# An antibody Fv against a Copia-like domain from Malus

The starting design was an antibody Fv set against a largely helical surface of a retrotransposon Copia-like N-terminal domain-containing protein from Malus.

Target sequence, possibly one domain of the protein: MASSSSSAAPSVTNFLTIKLDRNNYPLWRAQFLPLLRSRNLLSYVTGETQCSSAFLLDDNGKFTDKVNPLNNEWIQTDQMILSWITSSLTPKVLATIVNKIDSASAWSSNLN

Starting design: VH: QVQLVQSGAELKKPGASVKLSCKASGYRFIYSAFSWVKQATGQGLEWIGEIVPLFGFIYYNEKFKGRATLTADKSTSTAYMELRSLRSEDSAVYFCARSNAFEAEPIWGTGTTVTVSS VL: DIQMTQSPSSLSASVGDRVTITCKASDHINGLLAWYQQKPGQAPRLLISGAYTLATGVPSRFSGSGTGKDYTLTISSLQPEDFATYYCQQYVSYPYTFGGGTKVEIK

Predicted starting complex, target first:
């Protein structure tokens, strides 16, 4: 039995009507492309937009004590993409990946 | 420039196995999907299968399902295809292609030539 | 399995010609179709995804059209570097399948 759900959220959830299971991956994937392109976010998932350092560099390439605001923006954007992914998964698929997606910044940047 | 580095050419006898590798560098591996494609000399392209490590999905063309095994290793950012029980008709160039798990602008490796001869 | 029937299997054309290549699917593929170019000794190169969308770095003389089961790749003004073999591929359902290819030869 199929059911549709939408959180009464912004227009983004209207694009994420297909819930991922093993049998529908190509169609589930196709729903994300317009969303990522329309918000200029495809580069975050390809890796072309990499997580910036947490602190700014000086002219000699050494870290300063100044927070890099691009790092915060990257993390916020990455977490938004993760929330879209997790909201579009069936419970079975969600259970397999929660710890992999939870901290994409820890994955991609090794911010630890 | 992002590229896929495929393992070197293989010369095998019928009945043997081969395990091909495809290393992706500079990417978010967890968001990758890896496809494998066969092209025999002078022939078209034939899809073998796809692995989507994020979700643990693995898909095979039925023609290869009994003989092909796809795996991926996050720690080395490498996808693998093993082909068992090799026959002469398995002689071909084998390409890997990597796309992100959400959309296709796949990047292709340069291919690995496998020659099966007695 | 969805068969992809590609035509013609080969063609010869002059520089500057308009070239069209067609691809027919045995079932509806919802625009989830890619076009590839392949030169001898090289990996395939993506030209178009989603039936209509040019891949990064692909010249605007390439375009895709079609709906349902019938899709077309057009090269509006053939250039010397365009001689190659072209493939369509559906990626709507497994197994993904390619057309048989079209070899474009420059006169």
């Amino acid at each position: 039995m199929a059911s549709s759900s939408s959180s009464a959220a912004p227009s983004v959830t209207n694009f994420l009507t297909i819930k991922l299971d093993r049998n529908n991956y190509p169609l589930w994937r196709a729903q994300f492309l317009p969303l990522l392109r329309s918000r200029n976010l495809l580069s975050y998932v390809t890796g072309e937009t990499q997580c910036s350092s947490a602190f700014l560099l000086d002219d000699n390439g050494k870290f300063t004590d100044k927070v890099n605001p691009l790092n915060n923006e990257w993390i916020q954007t990455d977490q938004m993409i993760l929330s879209w992914i997790t909201s579009s998964l069936t419970p079975k698929v969600l259970a397999t990946i929660v710890n992999k997606i939870d901290s994409a910044s820890a994955w991609s940047s090794n911010l630890n | 420039q992002v590229q896929l580095v495929q393992s070197g050419a293989e010369l095998k006898k019928p009945g043997a196995s081969v395990k091909l590798s495809c290393k992706a560098s500079g990417y978010r591996f967890i968001y990758s999907a890896f496809s494998w494609v066969k092209q025999a000399t002078g022939q078209g392209l034939e899809w073998i299968g796809e692995i989507v490590p994020l979700f643990g999905f693995i898909y095979y063309n039925e023609k290869f399902k009994g003989r092909a095994t796809l795996t991926a290793d996050k720690s080395t950012s490498t996808a693998y295809m093993e082909l068992r029980s090799l026959r002469s008709e398995d002689s071909a160039v084998y390409f890997c292609a990597r796309s992100n798990a959400f959309e296709a602008e796949p990047i292709w490796g340069t291919g690995t030539t496998v020659t099966v001869s007695s | 399995d969805i068969q992809m029937t590609q035509s013609p299997s080969s063609l010869s054309a002059s520089v500057g010609d308009r070239v069209t290549i067609t691809c027919k699917a045995s079932d509806h593929i919802n625009g989830l179709l890619a076009w590839y170019q392949q030169k001898p000794g090289q990996a395939p190169r993506l030209l178009i995804s989603g039936a209509y969308t040019l891949a990064t770095g692909v010249p605007s003389r390439f375009s895709g059209s079609g709906t349902g089961k019938d899709y077309t790749l057009t090269i509006s003004s053939l250039q010397p570097e365009d001689f190659a073999t072209y493939y369509c591929q559906q990626y709507v359902s497994y197994p993904y399948t390619f057309g048989g290819g079209t070899k474009v030869e420059i006169k």

Residues are numbered sequentially along each chain. Heavy F55 and F57 in CDR-H2 lay against target L20, Y25 and V93, while heavy F102 in CDR-H3 sat among target W28, F32, L36, V45 and I85. Salt bridges joined heavy R28 to target D78 and heavy E103 to target R37. Light Y94 and Y96 rested on target P26. All structures and binding effects described here are computed estimates that only experiments could confirm.

## Trial 1

Heavy V52->S, in CDR-H2, was predicted to weaken binding relative to the start. Serine still met target Y25, but valine's branched hydrocarbon probably suited that ring better. Target R29 also exchanged its hydrogen bond with light Y96 for bonds with heavy S99 and N100, so the effect may not have been purely local.

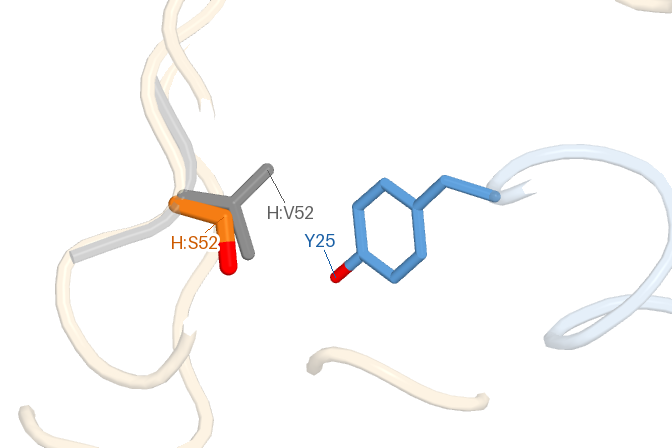
Heavy V52->S beside target Y25, with the old side chain gray, the new one orange and the target blue. Only one of the repeated predictions is pictured each time, with dashes for its possible hydrogen bonds; some don't hold up in repeat predictions, and the text doesn't count them.

## Trial 2

Heavy E103->D, in CDR-H3, scored about level with the start and was not kept. The shorter acid stayed against target L33 but lost the salt bridge to target R37, suggesting that this charge pair contributed little.

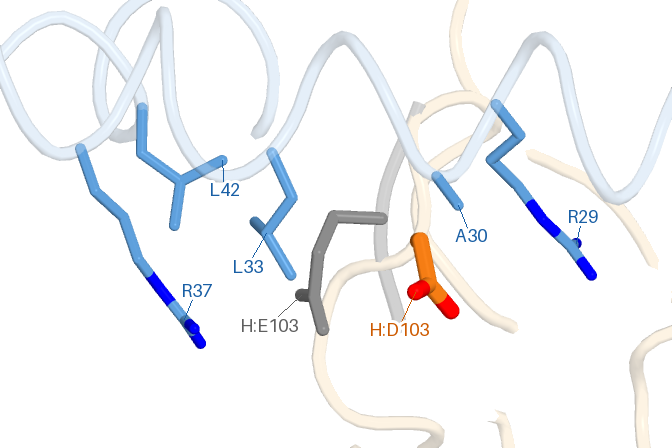
Heavy E103->D with target L33, R37 and L42.

## Trial 3

Heavy P53->L, L54->R and F57->V in CDR-H2, with light Y91->L in CDR-L3, gave a far poorer predicted binder. Heavy F57 had covered target L20, D21, R22, Y25 and V93, and the heavy P53 backbone had hydrogen-bonded to target K100. The variant could not be placed reliably. Losing the broad ring was one plausible cause, though no replacement was isolated.

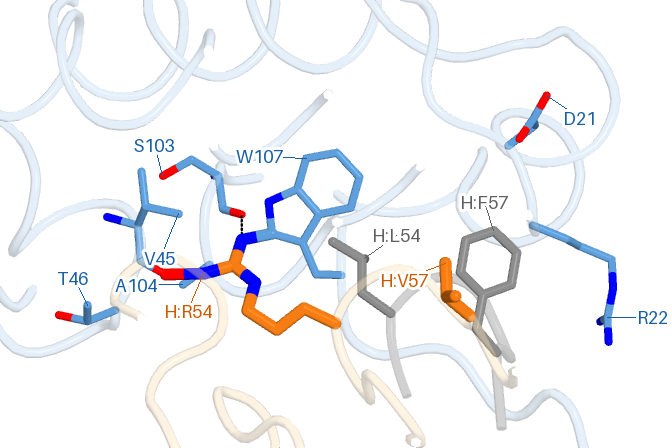
Heavy L54->R and F57->V with target D21, R22, V45 and W107.

## Trial 4

Heavy Y27->V, in CDR-H1, left predicted binding essentially unchanged, and the start remained the running best. Tyrosine had only grazed target T46, and valine found no lasting partner. The heavy R28 hydrogen bond to target Y44 and the heavy E103 salt bridge also disappeared, at no evident cost.

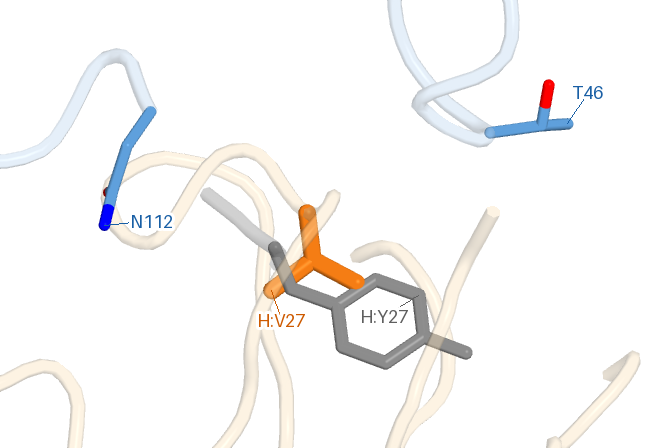
Heavy Y27->V with target T46 and N112.

## Trial 5

Heavy A104->P, in CDR-H3, was predicted to improve binding and became part of the running best. Alanine had made no consistent contact, whereas proline's nonpolar ring lay against target L33. Proline also restricts the backbone and may have steadied the loop. Elsewhere, heavy L54 met target W107, and heavy K74 formed a hydrogen bond to target N110.

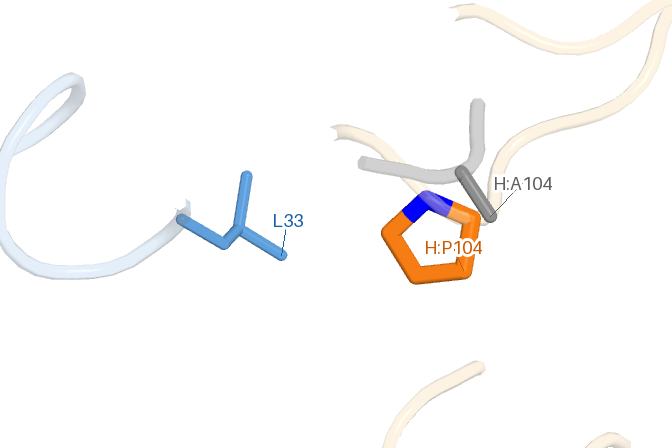
Heavy A104->P beside target L33.

## Trial 6

Heavy E103->D, now next to the proline, again made little difference to predicted binding and was set aside. Glutamate had rested on target L33 and L42, already without its salt bridge, while aspartate merely brushed target T46. The length of this acid seemed unimportant.

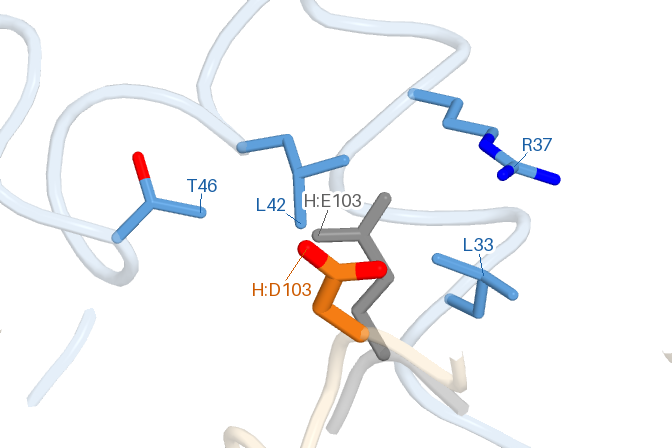
Heavy E103->D with target L33, R37, L42 and T46.

## Trial 7

With heavy F102->W in CDR-H3, the design scored below the running best. Tryptophan retained target L36, V45 and I85 and reached I81, but gave up the target's aromatic W28 and F32. Heavy R28, Y31 and L54 lost contacts too. The larger indole probably fitted this hydrophobic pocket less well and shifted the neighbouring loops.

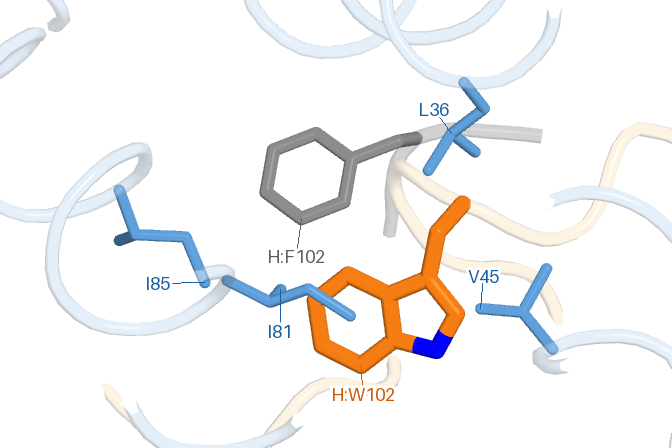
Heavy F102->W among target L36, V45, I81 and I85, with the old binder superimposed on the new pose.

## Trial 8

Light N30->L, in CDR-L1, was predicted to impair binding. Asparagine had no persistent partner on the target, and leucine only skimmed target L27. These marginal contacts did not explain the decline.

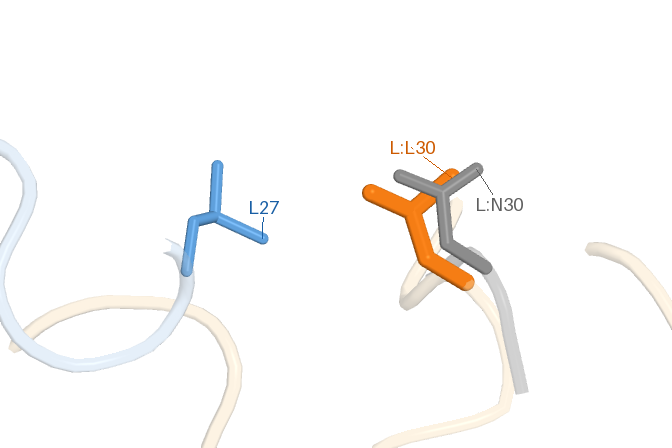
Light N30->L beside target L27.

## Trial 9

Heavy F55->Y, in CDR-H2, was predicted to weaken binding greatly. Phenylalanine had been surrounded by target L20, Y25, W28, L89, V93 and I97, and the tyrosine variant had no dependable binding geometry. Tyrosine adds only a hydroxyl, but burying that group requires room and a hydrogen-bond partner, which this largely nonpolar pocket may have lacked.

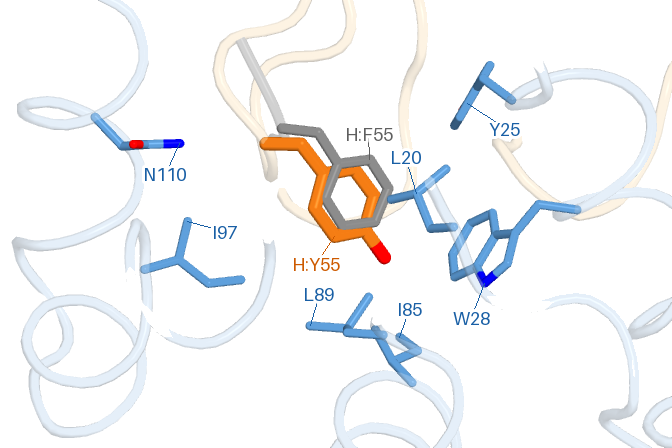
Heavy F55->Y with target L20, Y25, W28, L89 and I97.

## Trial 10

Heavy I58->E, in CDR-H2, scored on a par with the running best and was not adopted. Both residues hydrogen-bonded to target R22 through their backbone, which probably explained why such different side chains served equally well.

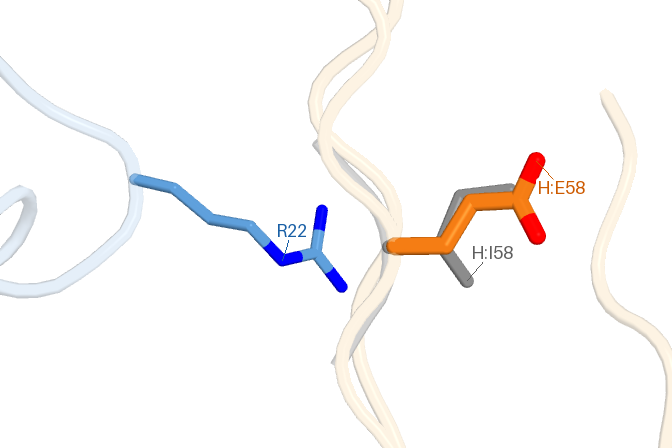
Heavy I58->E beside target R22.

## Trial 11

Together, heavy F55->L, Y59->F and F102->K and light Y94->F were predicted to impair binding severely. No trustworthy arrangement emerged. Lysine introduced a charge where heavy F102 had occupied a hydrophobic pocket, leucine shrank heavy 55, and heavy 59, previously hydrogen-bonded to the target R22 backbone, lost its hydroxyl. Any of these might have contributed.

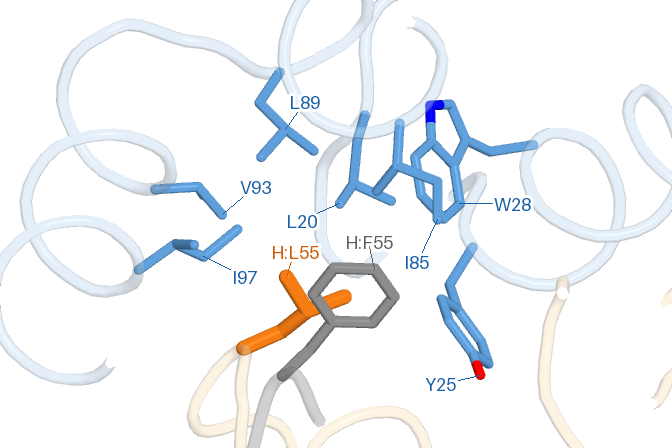
Heavy F55->L with target L20, Y25, W28 and V93.

## Trial 12

Heavy Y27->I and A33->P in CDR-H1, with heavy F55->M and F57->I in CDR-H2, scored far below the running best. The variant's placement was uncertain. The first two positions had scarcely touched the target, so removing both rings from target L20, Y25 and V93 was a likely cause, although proline could also have distorted CDR-H1.

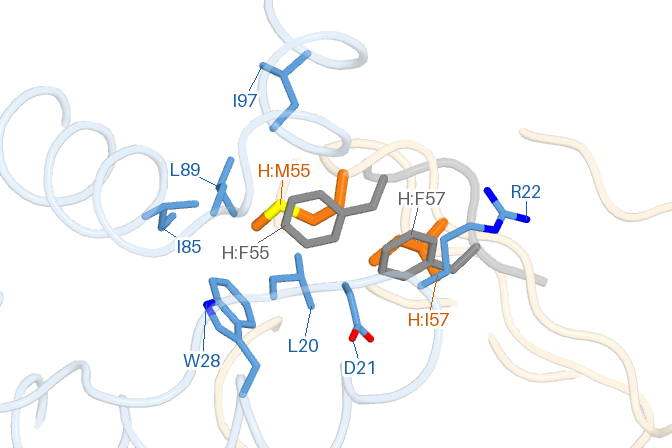
Heavy F55->M and F57->I with target L20, R22, W28 and L89.

## Trial 13

Heavy R28->F, in CDR-H1, produced a poorer predicted binder. Arginine had paired with target D78, hydrogen-bonded to the target Y44 backbone and lain along target G47, W74 and L111. Phenylalanine could supply neither polar interaction and only brushed target N110. The site appeared to favor a long, positively charged side chain.

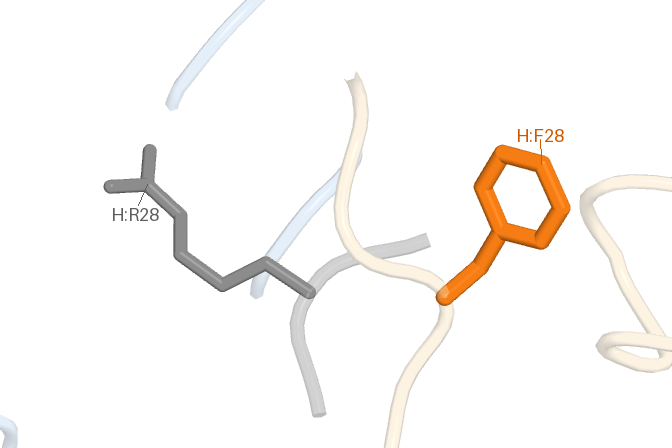
Heavy R28->F, with the old binder superimposed on the new pose and no target residue near enough to draw.

## Trial 14

Combining heavy R28->F, V52->L and F102->M with light Y94->G was predicted to weaken binding sharply. Phenylalanine now reached target W74, N110 and L111, but still lacked arginine's polar bonds. Leucine stayed on target Y25, methionine traded target L36 for I81, and glycine left target P26. Heavy I30 and L54 also parted from target W107. The decline may have reflected several accumulated losses.

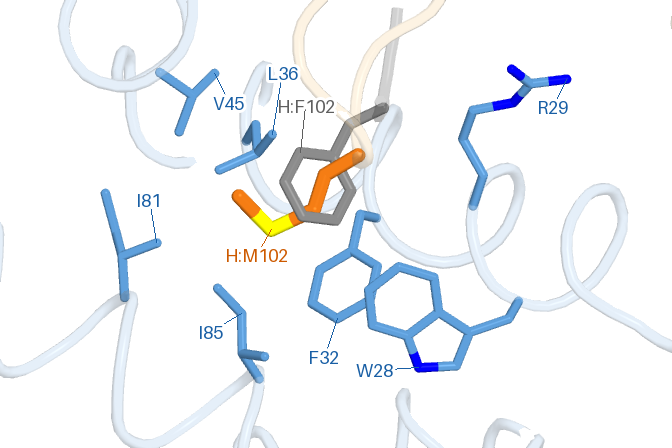
Heavy F102->M with target W28, F32, L36, V45, I81 and I85.

## Trial 15

The variant carrying heavy Y27->F, F55->L and I58->S and light L32->Y was a far poorer predicted binder. It could not be positioned with confidence. Heavy Y27 and light L32 had been peripheral, and heavy I58 had bonded through its backbone. That made the loss of the heavy F55 ring the leading, though unproven, explanation.

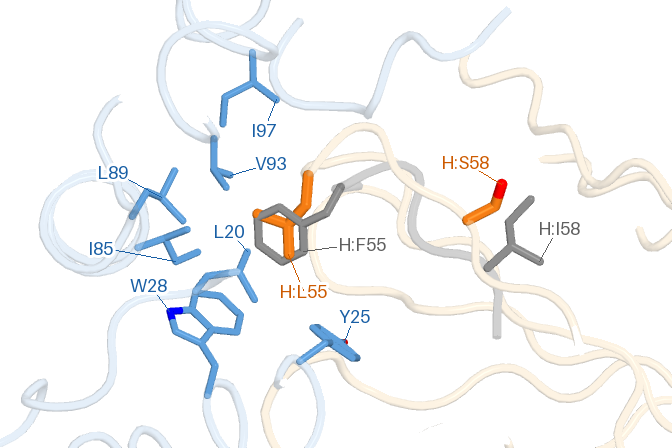
Heavy F55->L and I58->S with target L20, Y25, W28 and I97.

## Trial 16

Heavy Y31->F and N100->D, with light Y52->S and Y96->F, scored below the running best. In CDR-H1, heavy F31 kept target V45 and I85 but lost W107. In CDR-H3, heavy 100 moved from target V45 to T46. Light F96 stayed on target P26 without the hydrogen bond to target R29, and light 52 made no steady contact in either form. The heavy L54 and K74 contacts gained in trial 5 also vanished, so a looser hold around target W107 may have mattered.

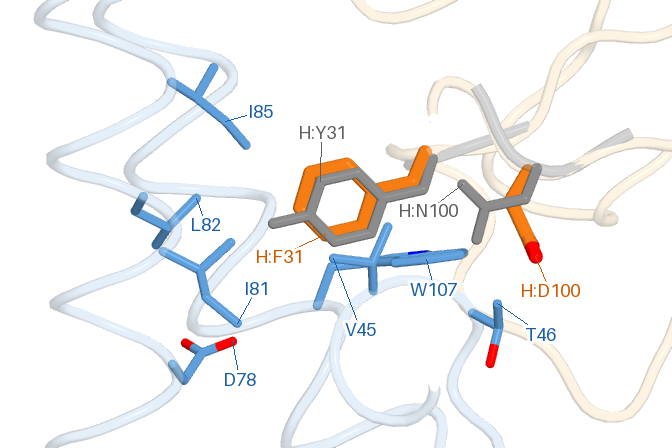
Heavy Y31->F and N100->D with target V45, T46, I85 and W107.

## Trial 17

Heavy A33->V, F102->L and E103->D, with light Y96->F, were predicted to strengthen binding, and this variant became the running best. Leucine preserved phenylalanine's contacts with target W28, F32, L36, V45 and I85, suggesting that the pocket did not require a ring. Aspartate lay on target L33 and L42, valine only grazed target Y25, and light F96 again kept target P26 without bonding to R29.

Elsewhere, heavy Y27 gained a backbone-to-backbone hydrogen bond with target N112, and heavy I30 reached target K100. A small reseating of CDR-H1 may have helped, but no single replacement could be credited.

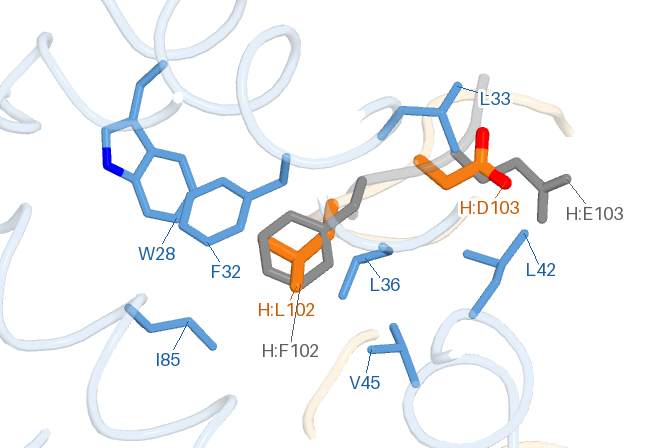
Heavy F102->L and E103->D with target W28, F32, L33, L36 and L42.

## Trial 18

Heavy R28->V, F29->Q, Y31->V and F57->Y scored far below the new running best. The model gave no reliable placement. The replacements removed the partner of target D78, shortened the side chain covering target V45, I85 and W107, and added a hydroxyl to the ring beside target L20 and V93. Heavy F29 had hardly touched the target but might have supported CDR-H1. These effects could not be separated.

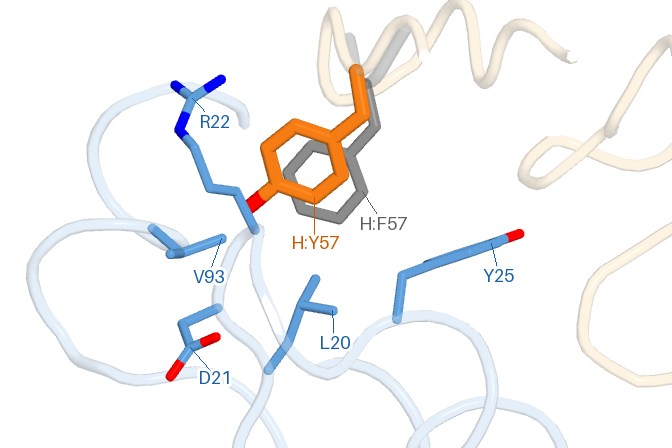
Heavy F57->Y with target L20, D21, R22, Y25 and V93.

## The resulting design

The best design overall came from trial 17 and carried heavy A33->V, F102->L, E103->D and A104->P, plus light Y96->F. It was a far better predicted binder than the start, although its interface was modelled with only moderate confidence. Heavy P104 now rested on target R29, and the heavy framework joined in, with K74 hydrogen-bonding to target N110 and heavy A24 and S77 to target N112.

Final design: VH: QVQLVQSGAELKKPGASVKLSCKASGYRFIYSVFSWVKQATGQGLEWIGEIVPLFGFIYYNEKFKGRATLTADKSTSTAYMELRSLRSEDSAVYFCARSNALDPEPIWGTGTTVTVSS VL: DIQMTQSPSSLSASVGDRVTITCKASDHINGLLAWYQQKPGQAPRLLISGAYTLATGVPSRFSGSGTGKDYTLTISSLQPEDFATYYCQQYVSYPFTFGGGTKVEIK

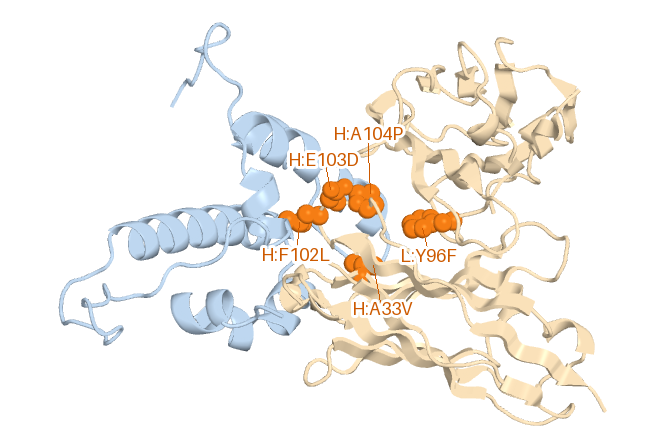
The whole final complex, with the target pale blue, the binder pale orange and side chains that differ from the start as orange spheres.

## What this target wants from a binder

The predictions favored an interface carried mainly by the heavy chain, with two hydrophobic anchors and a charged one. Heavy 55 was best as phenylalanine, against target L20, Y25, W28 and L89, where even an added hydroxyl was very costly. Phenylalanine also seemed worth keeping at heavy 57, although it was only replaced in combinations. Heavy 102 suited phenylalanine or leucine, both of which reached target W28, F32 and L36. Heavy 28 favored arginine, facing target D78.

Around these anchors, the predictions preferred proline to alanine at heavy 104 and valine to serine at heavy 52. Heavy 27, 58 and 103 tolerated the single replacements tried, and the best design did without the salt bridge to target R37.

The predictions argued against tyrosine at heavy 55, tryptophan at heavy 102, phenylalanine at heavy 28 and leucine at light 30. Less directly, the combined replacements warned against putting a charge at heavy 102 or exchanging the CDR-H2 phenylalanines for nonaromatic side chains.